User: How does a nanobody grip a site where greasy side chains lie along beta strands among acidic and basic ones? The target is a DUF952 domain-containing protein from Rhodohalobacter.

Target sequence: MSSNLIFHAVSKRNWNEFNKGGFYNPEGSKYDDGIVCVNANQLKDYINQNFKGRRQVLVLVIDKLRLIPKTVYEKEKQIYLIKDRINMDAILDKIYVKPNEEGVFDIEITED

Starting nanobody: EVQLVESGGGLVQAGGSLRLSCVASGIDVSESAMAWYRQPPGNERDWVATIVADARLYADSVKGRFTVSRDNAKNTLYLQMNSLEPEDTATYYCWDFRKKIWGQGTLVTVSS

Predicted complex (target, then binder):
């Protein structure tokens, strides 16, 4: 019943930089303390707080059960931190999201 | 020889319904994360829906009107589109993230 999916948002430029050698590896970036992921119900707020003004955002759909690196849940911030580079087979999809006319990323993820 | 072939597009009045099909060969739809994207005339491709494992994910603009599904026996991905609106007019593409392939697209035109 509970979802194994967590979501990571990244710009297209950073995706191109971090997607190397079969891994998503944001070495030397703001993610050095861990790659930040959120649950589906937090994604809209997270994107709009952190990517305002962008023309698009990429959302990585990540299956926690396929992750090789350690993942820590940080209760105070209600985020997941993936502590090493992400193996590509844990990334199930990459979703392109654009803001509406008001500059709001109006994405809702409904799971059956 | 991986191939995705979309069909089922056409001209439909606002409020109507269509079902799109994406027949896959060279991959197994039951094991893939697969998605529908659409490209409105003169615009970039927008994400519509993803089916992955036990989850179905939808863009806010189609939530409650569109349903993504698959038939593993026919190796086919479906998009059931109800309550169609003129802004749904686009070429619809299926996409397989792991193989990085698109289908050729099927045109949906919604008249007012």
């Amino acid at each position: 019943m509970s979802s194994n999916l967590i979501f990571h948002a990244v710009s297209k430029r950073n995706w191109n930089e971090f997607n190397k050698g079969g891994f998503y590896n944001p070495e030397g970036s703001k993610y050095d303390d861990g790659i930040v992921c959120v649950n589906a119900n937090q994604l809209k707020d997270y994107i709009n707080q952190n990517f305002k003004g962008r023309r698009q955002v990429l959302v990585l759909v990540i299956d926690k059960l396929r992750l090789i690196p350690k993942t820590v849940y940080e209760k105070e911030k209600q985020i997941y931190l993936i502590k090493d580079r992400i193996n590509m087979d844990a990334i199930l999809d990459k979703i392109y999201v654009k803001p509406n006319e008001e500059g709001v990323f109006d994405i809702e993820i409904t799971e059956d | 020889e991986v191939q995705l072939v979309e069909s089922g597009g056409g001209l439909v009045q606002a409020g109507g319904s269509l079902r799109l099909s994406c027949v896959a060969s060279g991959i197994d739809v039951s094991e893939s994360a697969m998605a529908w994207y659409r490209q409105p005339p003169g615009n970039e491709r927008d994400w519509v829906a993803t089916i992955v494992a036990d989850a179905r994910l939808y863009a806010d603009s189609v939530k409650g009107r569109f349903t993504v599904s698959r038939d593993n026996a026919k190796n086919t991905l479906y998009l059931q589109m109800n309550s169609l609106e003129p802004e749904d007019t686009a070429t619809y593409y299926c996409w397989d993230f792991r193989k990085k392939i698109w289908g050729q697209g099927t045109l949906v035109t919604v008249s007012s």

Advisor: It has to cover the nonpolar surface while leaving polar groups with partners or access to water. All structures and outcomes here are computed predictions, not measurements, and real binding may differ. Numbering runs sequentially along each chain, without an antibody scheme.

User: What does A33G do in CDR1?

Advisor: It outperforms the start in silico and becomes the incumbent, the design on which mutations are built. Alanine and glycine both only graze the target's Leu92, so the contacts don't explain the gain.

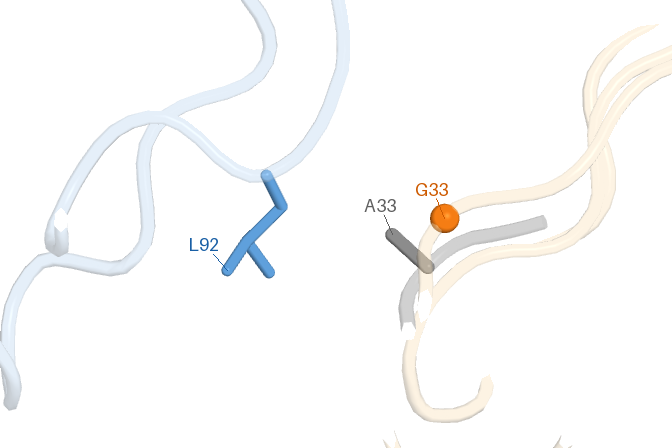
A33G beside target Leu92, with the old side chain gray, the new residue orange and the target blue. Only one of the repeated predictions is pictured each time, with dashes for its possible hydrogen bonds; the text counts only contacts that most of the models share.

User: And D54R, in CDR2?

Advisor: This variant outperforms the incumbent in silico and replaces it. The aspartate hardly reaches the target's Glu111 and Asp112, whereas arginine lies against Met1 and Asp112 and forms a backbone hydrogen bond with the latter. Binder Val52 gains target Val61, while binder Thr50 loses target Asp93. Removing a negative charge near an acidic tail may help.

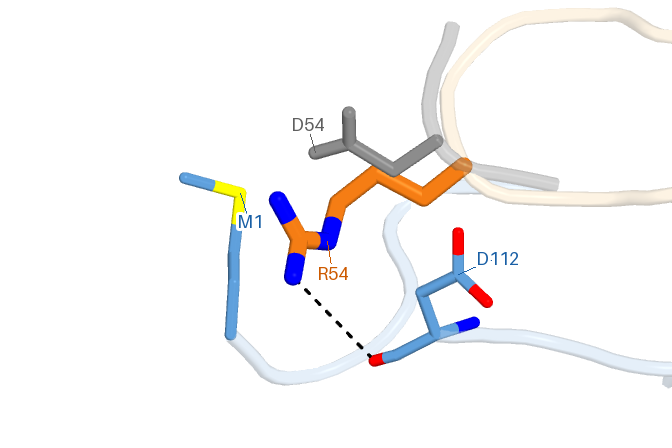
D54R with target Met1 and Asp112.

User: What about R56F with F97W?

Advisor: The pair underperforms in silico and is dropped. Phenylalanine keeps the backbone bond to target Thr110 but cannot make arginine's salt bridge to Asp112. In CDR3, tryptophan still covers target Ile91 through Lys94 and adds a hydrogen bond to the Ile91 backbone. Neither mutation can be blamed alone.

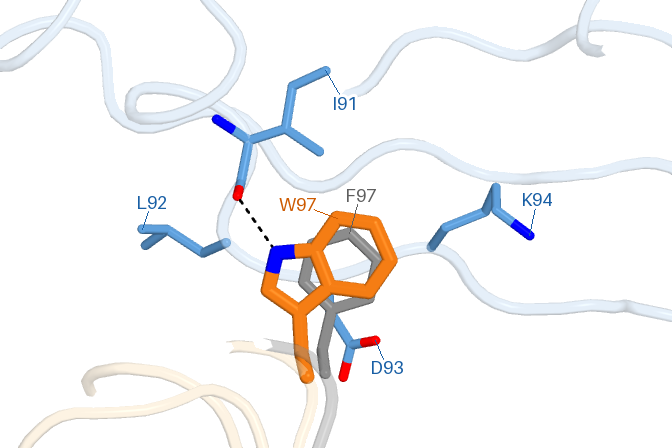
F97W with target Ile91, Leu92, Asp93 and Lys94.

User: How does L57I fare in CDR2?

Advisor: It underperforms in silico, so leucine stays. Isoleucine retains the target's Ile95 and Ile109 and even adds Ile107. Branching closer to the backbone may fit this nonpolar patch less comfortably, despite the extra contact.

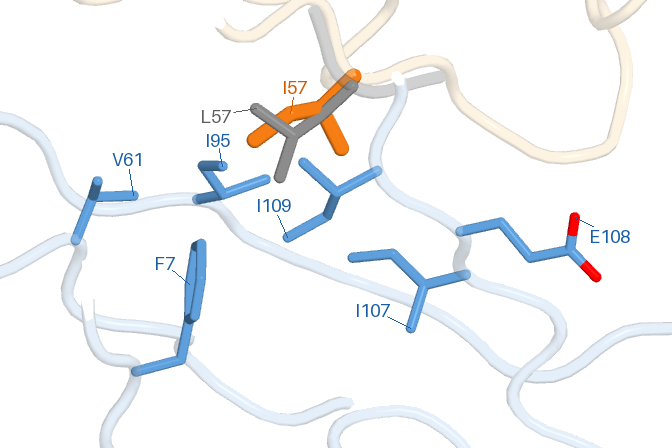
L57I with target Ile95, Ile107 and Ile109.

User: And Y58S, next door?

Advisor: The variant ties in silico and is not kept. Serine gives up the ring's contact with target Glu108 but preserves the backbone hydrogen bond to it, suggesting that the main chain matters more here.

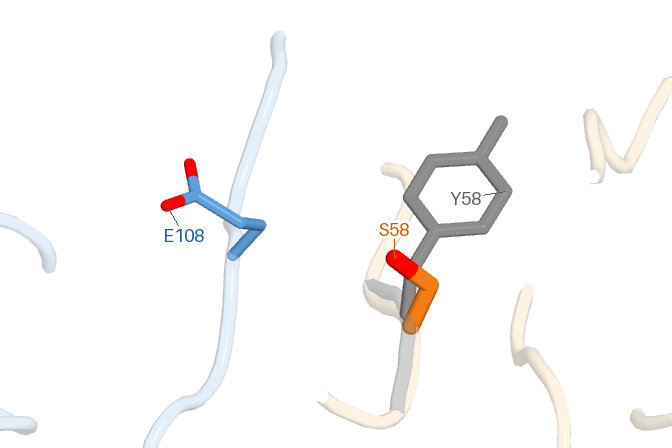
Y58S with target Glu108.

User: What happens with A53L and R54D together?

Advisor: They match the incumbent in silico, leaving it in place. Leucine trades alanine's contact with target Leu5 for Leu92, and the restored aspartate loses the backbone bond to target Asp112. Since aspartate alone is less favored than arginine, leucine may be compensating.

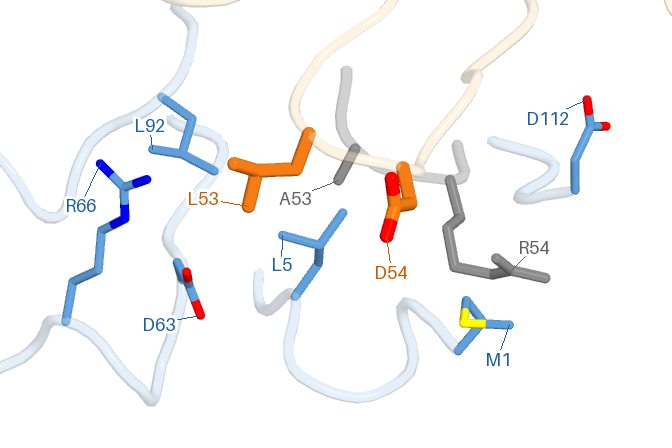
A53L and R54D with target Met1, Leu5, Leu92 and Asp112.

User: What about G33S with R54N?

Advisor: In silico this pair outperforms the incumbent, and both mutations carry forward. Where glycine only brushes the target, serine's small polar side chain suits the available partners, with hydrogen bonds to Asp93 and the Leu92 backbone. Asparagine loses arginine's packing but keeps the backbone bond to target Asp112. The new bonds plausibly help, though the mutations' shares cannot be separated.

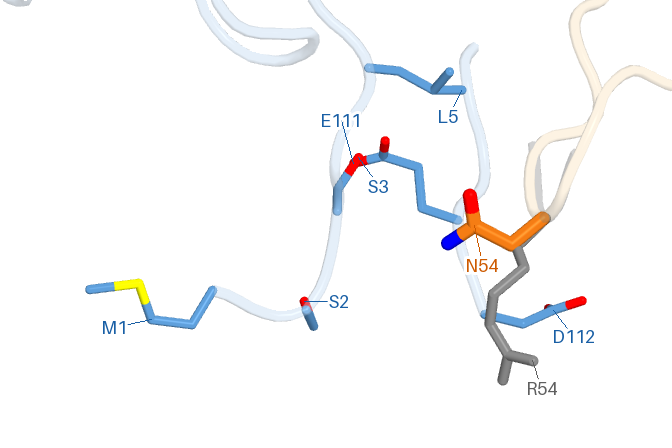
R54N with target Met1, Glu111 and Asp112.

User: How does V52M do in CDR2?

Advisor: It underperforms by a wide margin in silico, and valine remains. Both residues touch the target's Val61 and Leu92, but binder Glu44, Thr50 and Ala53 lose their respective contacts with target Lys98, Ile95 and Leu5. The longer side chain may push the surfaces apart.

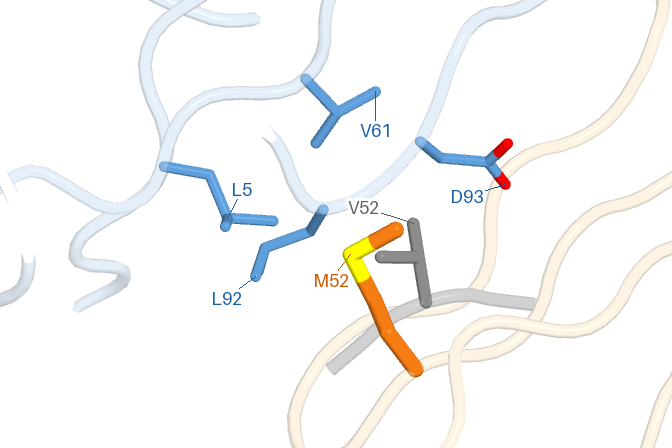
V52M with target Leu5, Val61 and Leu92.

User: And L57V with F97I?

Advisor: This variant heavily underperforms in silico and is discarded. In the incumbent, leucine rests on target Ile95 and Ile109, and phenylalanine spans target Ile91 through Lys94. The mutant cannot be placed reliably on the target, so its contacts offer no explanation.

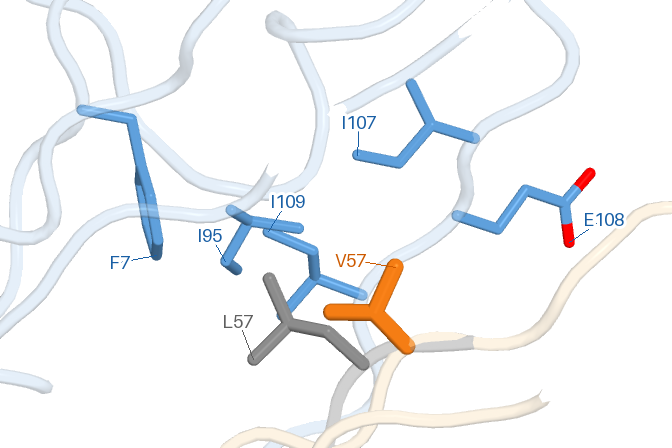
L57V with target Ile95, Ile107 and Ile109.

User: What does R56N do?

Advisor: It underperforms sharply in silico, so arginine is retained. Asparagine replaces the salt bridge to target Asp112 with a hydrogen bond, and its backbone pairs with Asp112 instead of Thr110. Binder Ser33 also loses target Asp93, which binder Thr50 picks up. The shorter residue may shift how CDR2 lines up with the target.

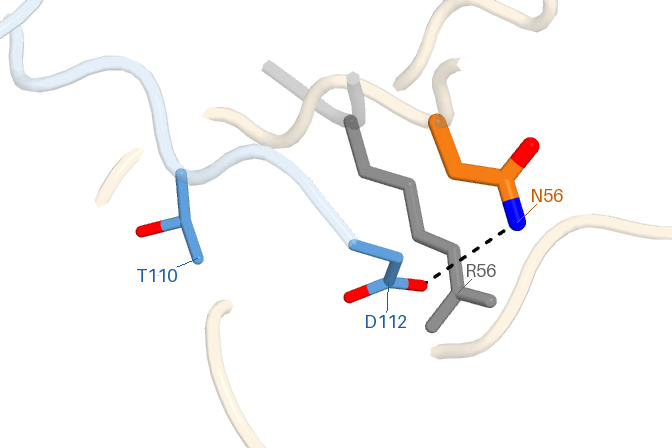
R56N with target Thr110 and Asp112.

User: What about M34L with A53Q?

Advisor: Together they outperform the incumbent in silico and are adopted. Glutamine keeps alanine's contact with target Leu5, reaches Leu92 and hydrogen-bonds to Asp63, suiting a spot that is part greasy and part polar. Binder Arg98 gains bonds to the target backbone at Asp89 and Ile91, although binder Leu57 loses target Ile95. Position 34 in CDR1 makes no consistent contact before or after, but could contribute indirectly.

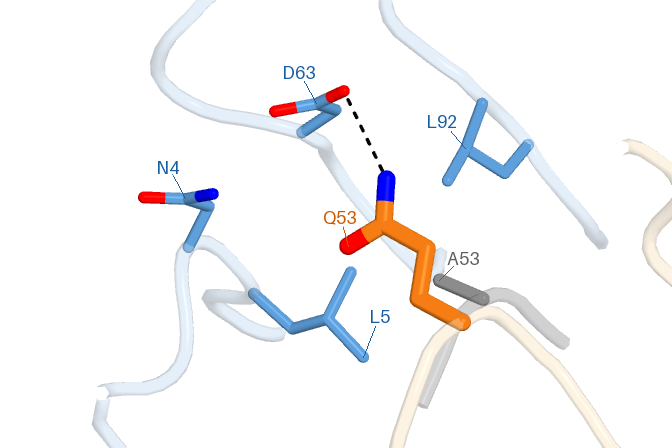
A53Q with target Leu5, Asp63 and Leu92.

User: And N54Q?

Advisor: The result is level in silico, so asparagine stays. Both amides make the same backbone bond to target Asp112, which seems indifferent to the extra side-chain length.

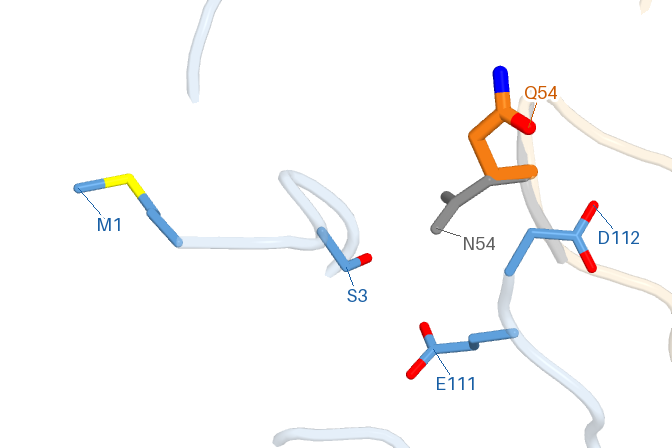
N54Q with target Glu111 and Asp112.

User: How does F97Y compare?

Advisor: It performs about the same in silico and is not adopted. Tyrosine loses the target's Ile91 but still covers Leu92, Asp93 and Lys94. Its hydroxyl brings no evident benefit.

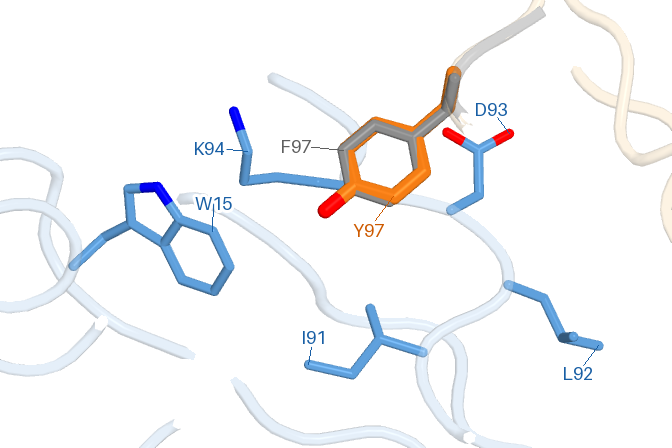
F97Y with target Ile91, Leu92, Asp93 and Lys94.

User: What happens with V52F?

Advisor: It greatly underperforms in silico, leaving the incumbent unchanged. The ring keeps target Leu92 but meets Leu5 instead of Val61. Binder Ser33 loses target Asp93, and framework Trp47 loses target Val97, suggesting that the bulk disturbs the wider interface.

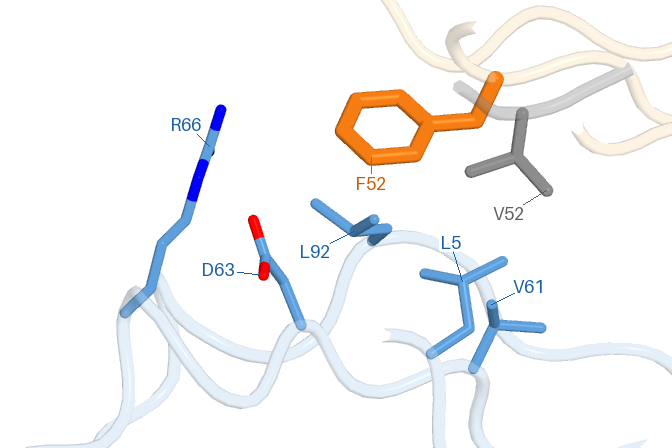
V52F with target Leu5, Val61 and Leu92.

User: And V52M, now that the binder carries Leu34 and Gln53?

Advisor: Again it underperforms severely in silico and is dropped. Methionine keeps target Val61 and Leu92, but binder Ser33 no longer nestles against target Leu92 and Asp93, nor binder Thr50 against target Ile95. The new neighbors apparently make no room for it.

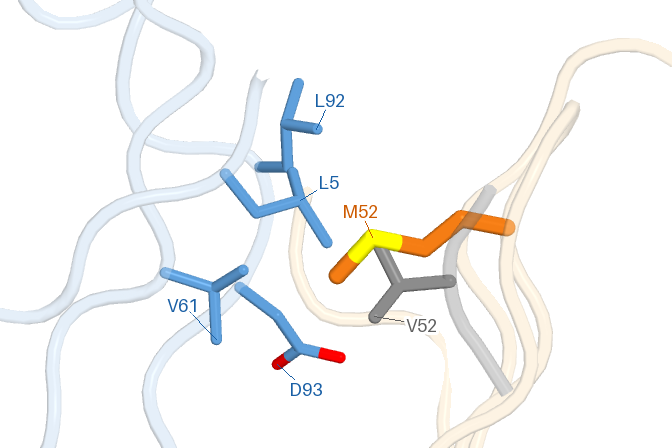
V52M with target Val61, Leu92 and Asp93.

User: What about S33F with V52A?

Advisor: In silico the pair underperforms by a large margin, and neither is kept. Phenylalanine reaches target Arg66 but forfeits serine's bond to Asp93. Alanine loses target Val61 and scarcely meets Leu92. In the binder's framework, Asp46 loses its salt bridge to target Lys98, and Trp47 leaves target Val97 and Ile107. Either mutation could drive this rearrangement.

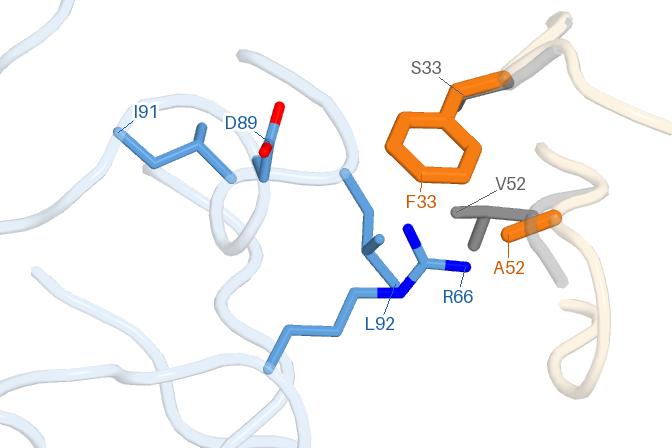
S33F and V52A near target Arg66 and Leu92, with the old binder laid onto the new pose.

User: How do N54T and F97W fare together?

Advisor: They draw level in silico, and the incumbent stands. Threonine preserves the backbone bond to target Asp112, while tryptophan covers the same stretch as phenylalanine and adds target Trp15. This tolerance hints that R56F is the costlier half of the earlier pair with F97W, though the backgrounds differ.

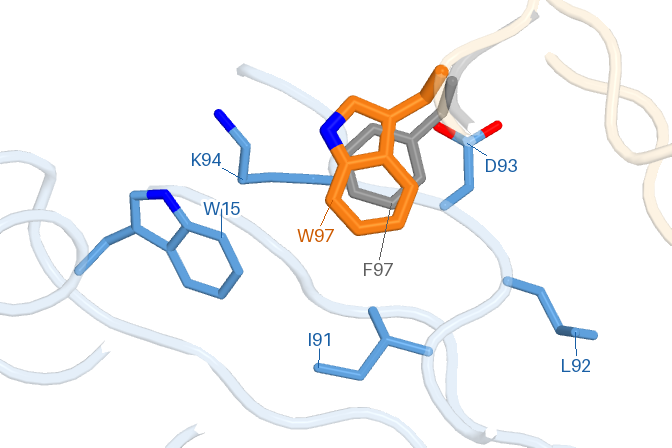
F97W with target Trp15 and Ile91 through Lys94.

User: And R56K?

Advisor: It is on a par with the incumbent in silico, so arginine stays. Lysine keeps the backbone bond to target Thr110 without the salt bridge to Asp112. That bridge thus appears dispensable when the residue remains long and positive.

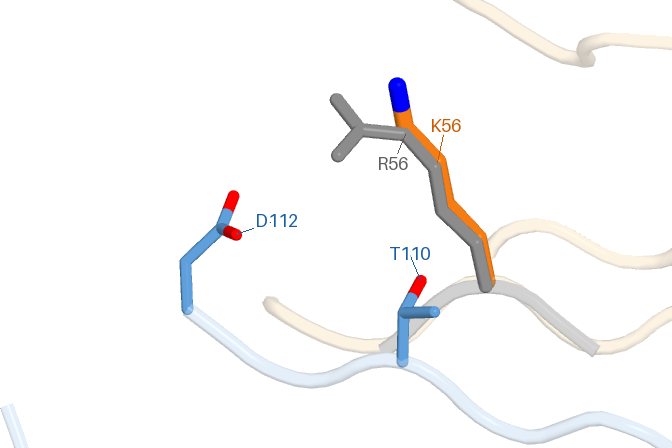
R56K with target Thr110 and Asp112.

User: Which design is best overall?

Advisor: The one carrying A33S, M34L, A53Q and D54N relative to the start, which it far outperforms in silico, with a confidently predicted interface.

Final sequence: EVQLVESGGGLVQAGGSLRLSCVASGIDVSESSLAWYRQPPGNERDWVATIVQNARLYADSVKGRFTVSRDNAKNTLYLQMNSLEPEDTATYYCWDFRKKIWGQGTLVTVSS

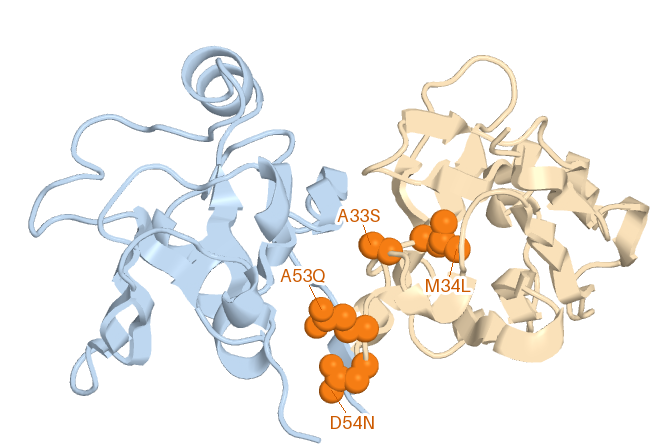
The final complex, with the target pale blue, the binder pale orange and side chains that differ from the start as orange spheres.

User: What does this target want from a binder?

Advisor: The predictions favor closely fitted nonpolar contacts: binder Val52 on target Val61 and Leu92, binder Leu57 on target Ile109, and an aromatic ring at binder position 97 over target Leu92 through Lys94. Framework Trp47 covers target Ile95, Val97 and Ile107, while binder Asp46 and Lys63 pair with target Lys98 and Asp106, though no variant tests these positions.

Around that core, they favor hydrogen-bonding side chains, with binder Ser33 facing target Asp93 and binder Gln53 facing target Asp63, each introduced alongside another mutation. Binder positions 54, 56 and 58 pair backbone to backbone with the target's C-terminal stretch. Position 54 accepts asparagine, glutamine or threonine, and 58 accepts tyrosine or serine, but 56 does best with arginine or lysine.

The predictions disfavor enlarging Val52, shrinking it alongside a bulky residue at 33, placing asparagine at 56 and, more tentatively, branching near the backbone at 57.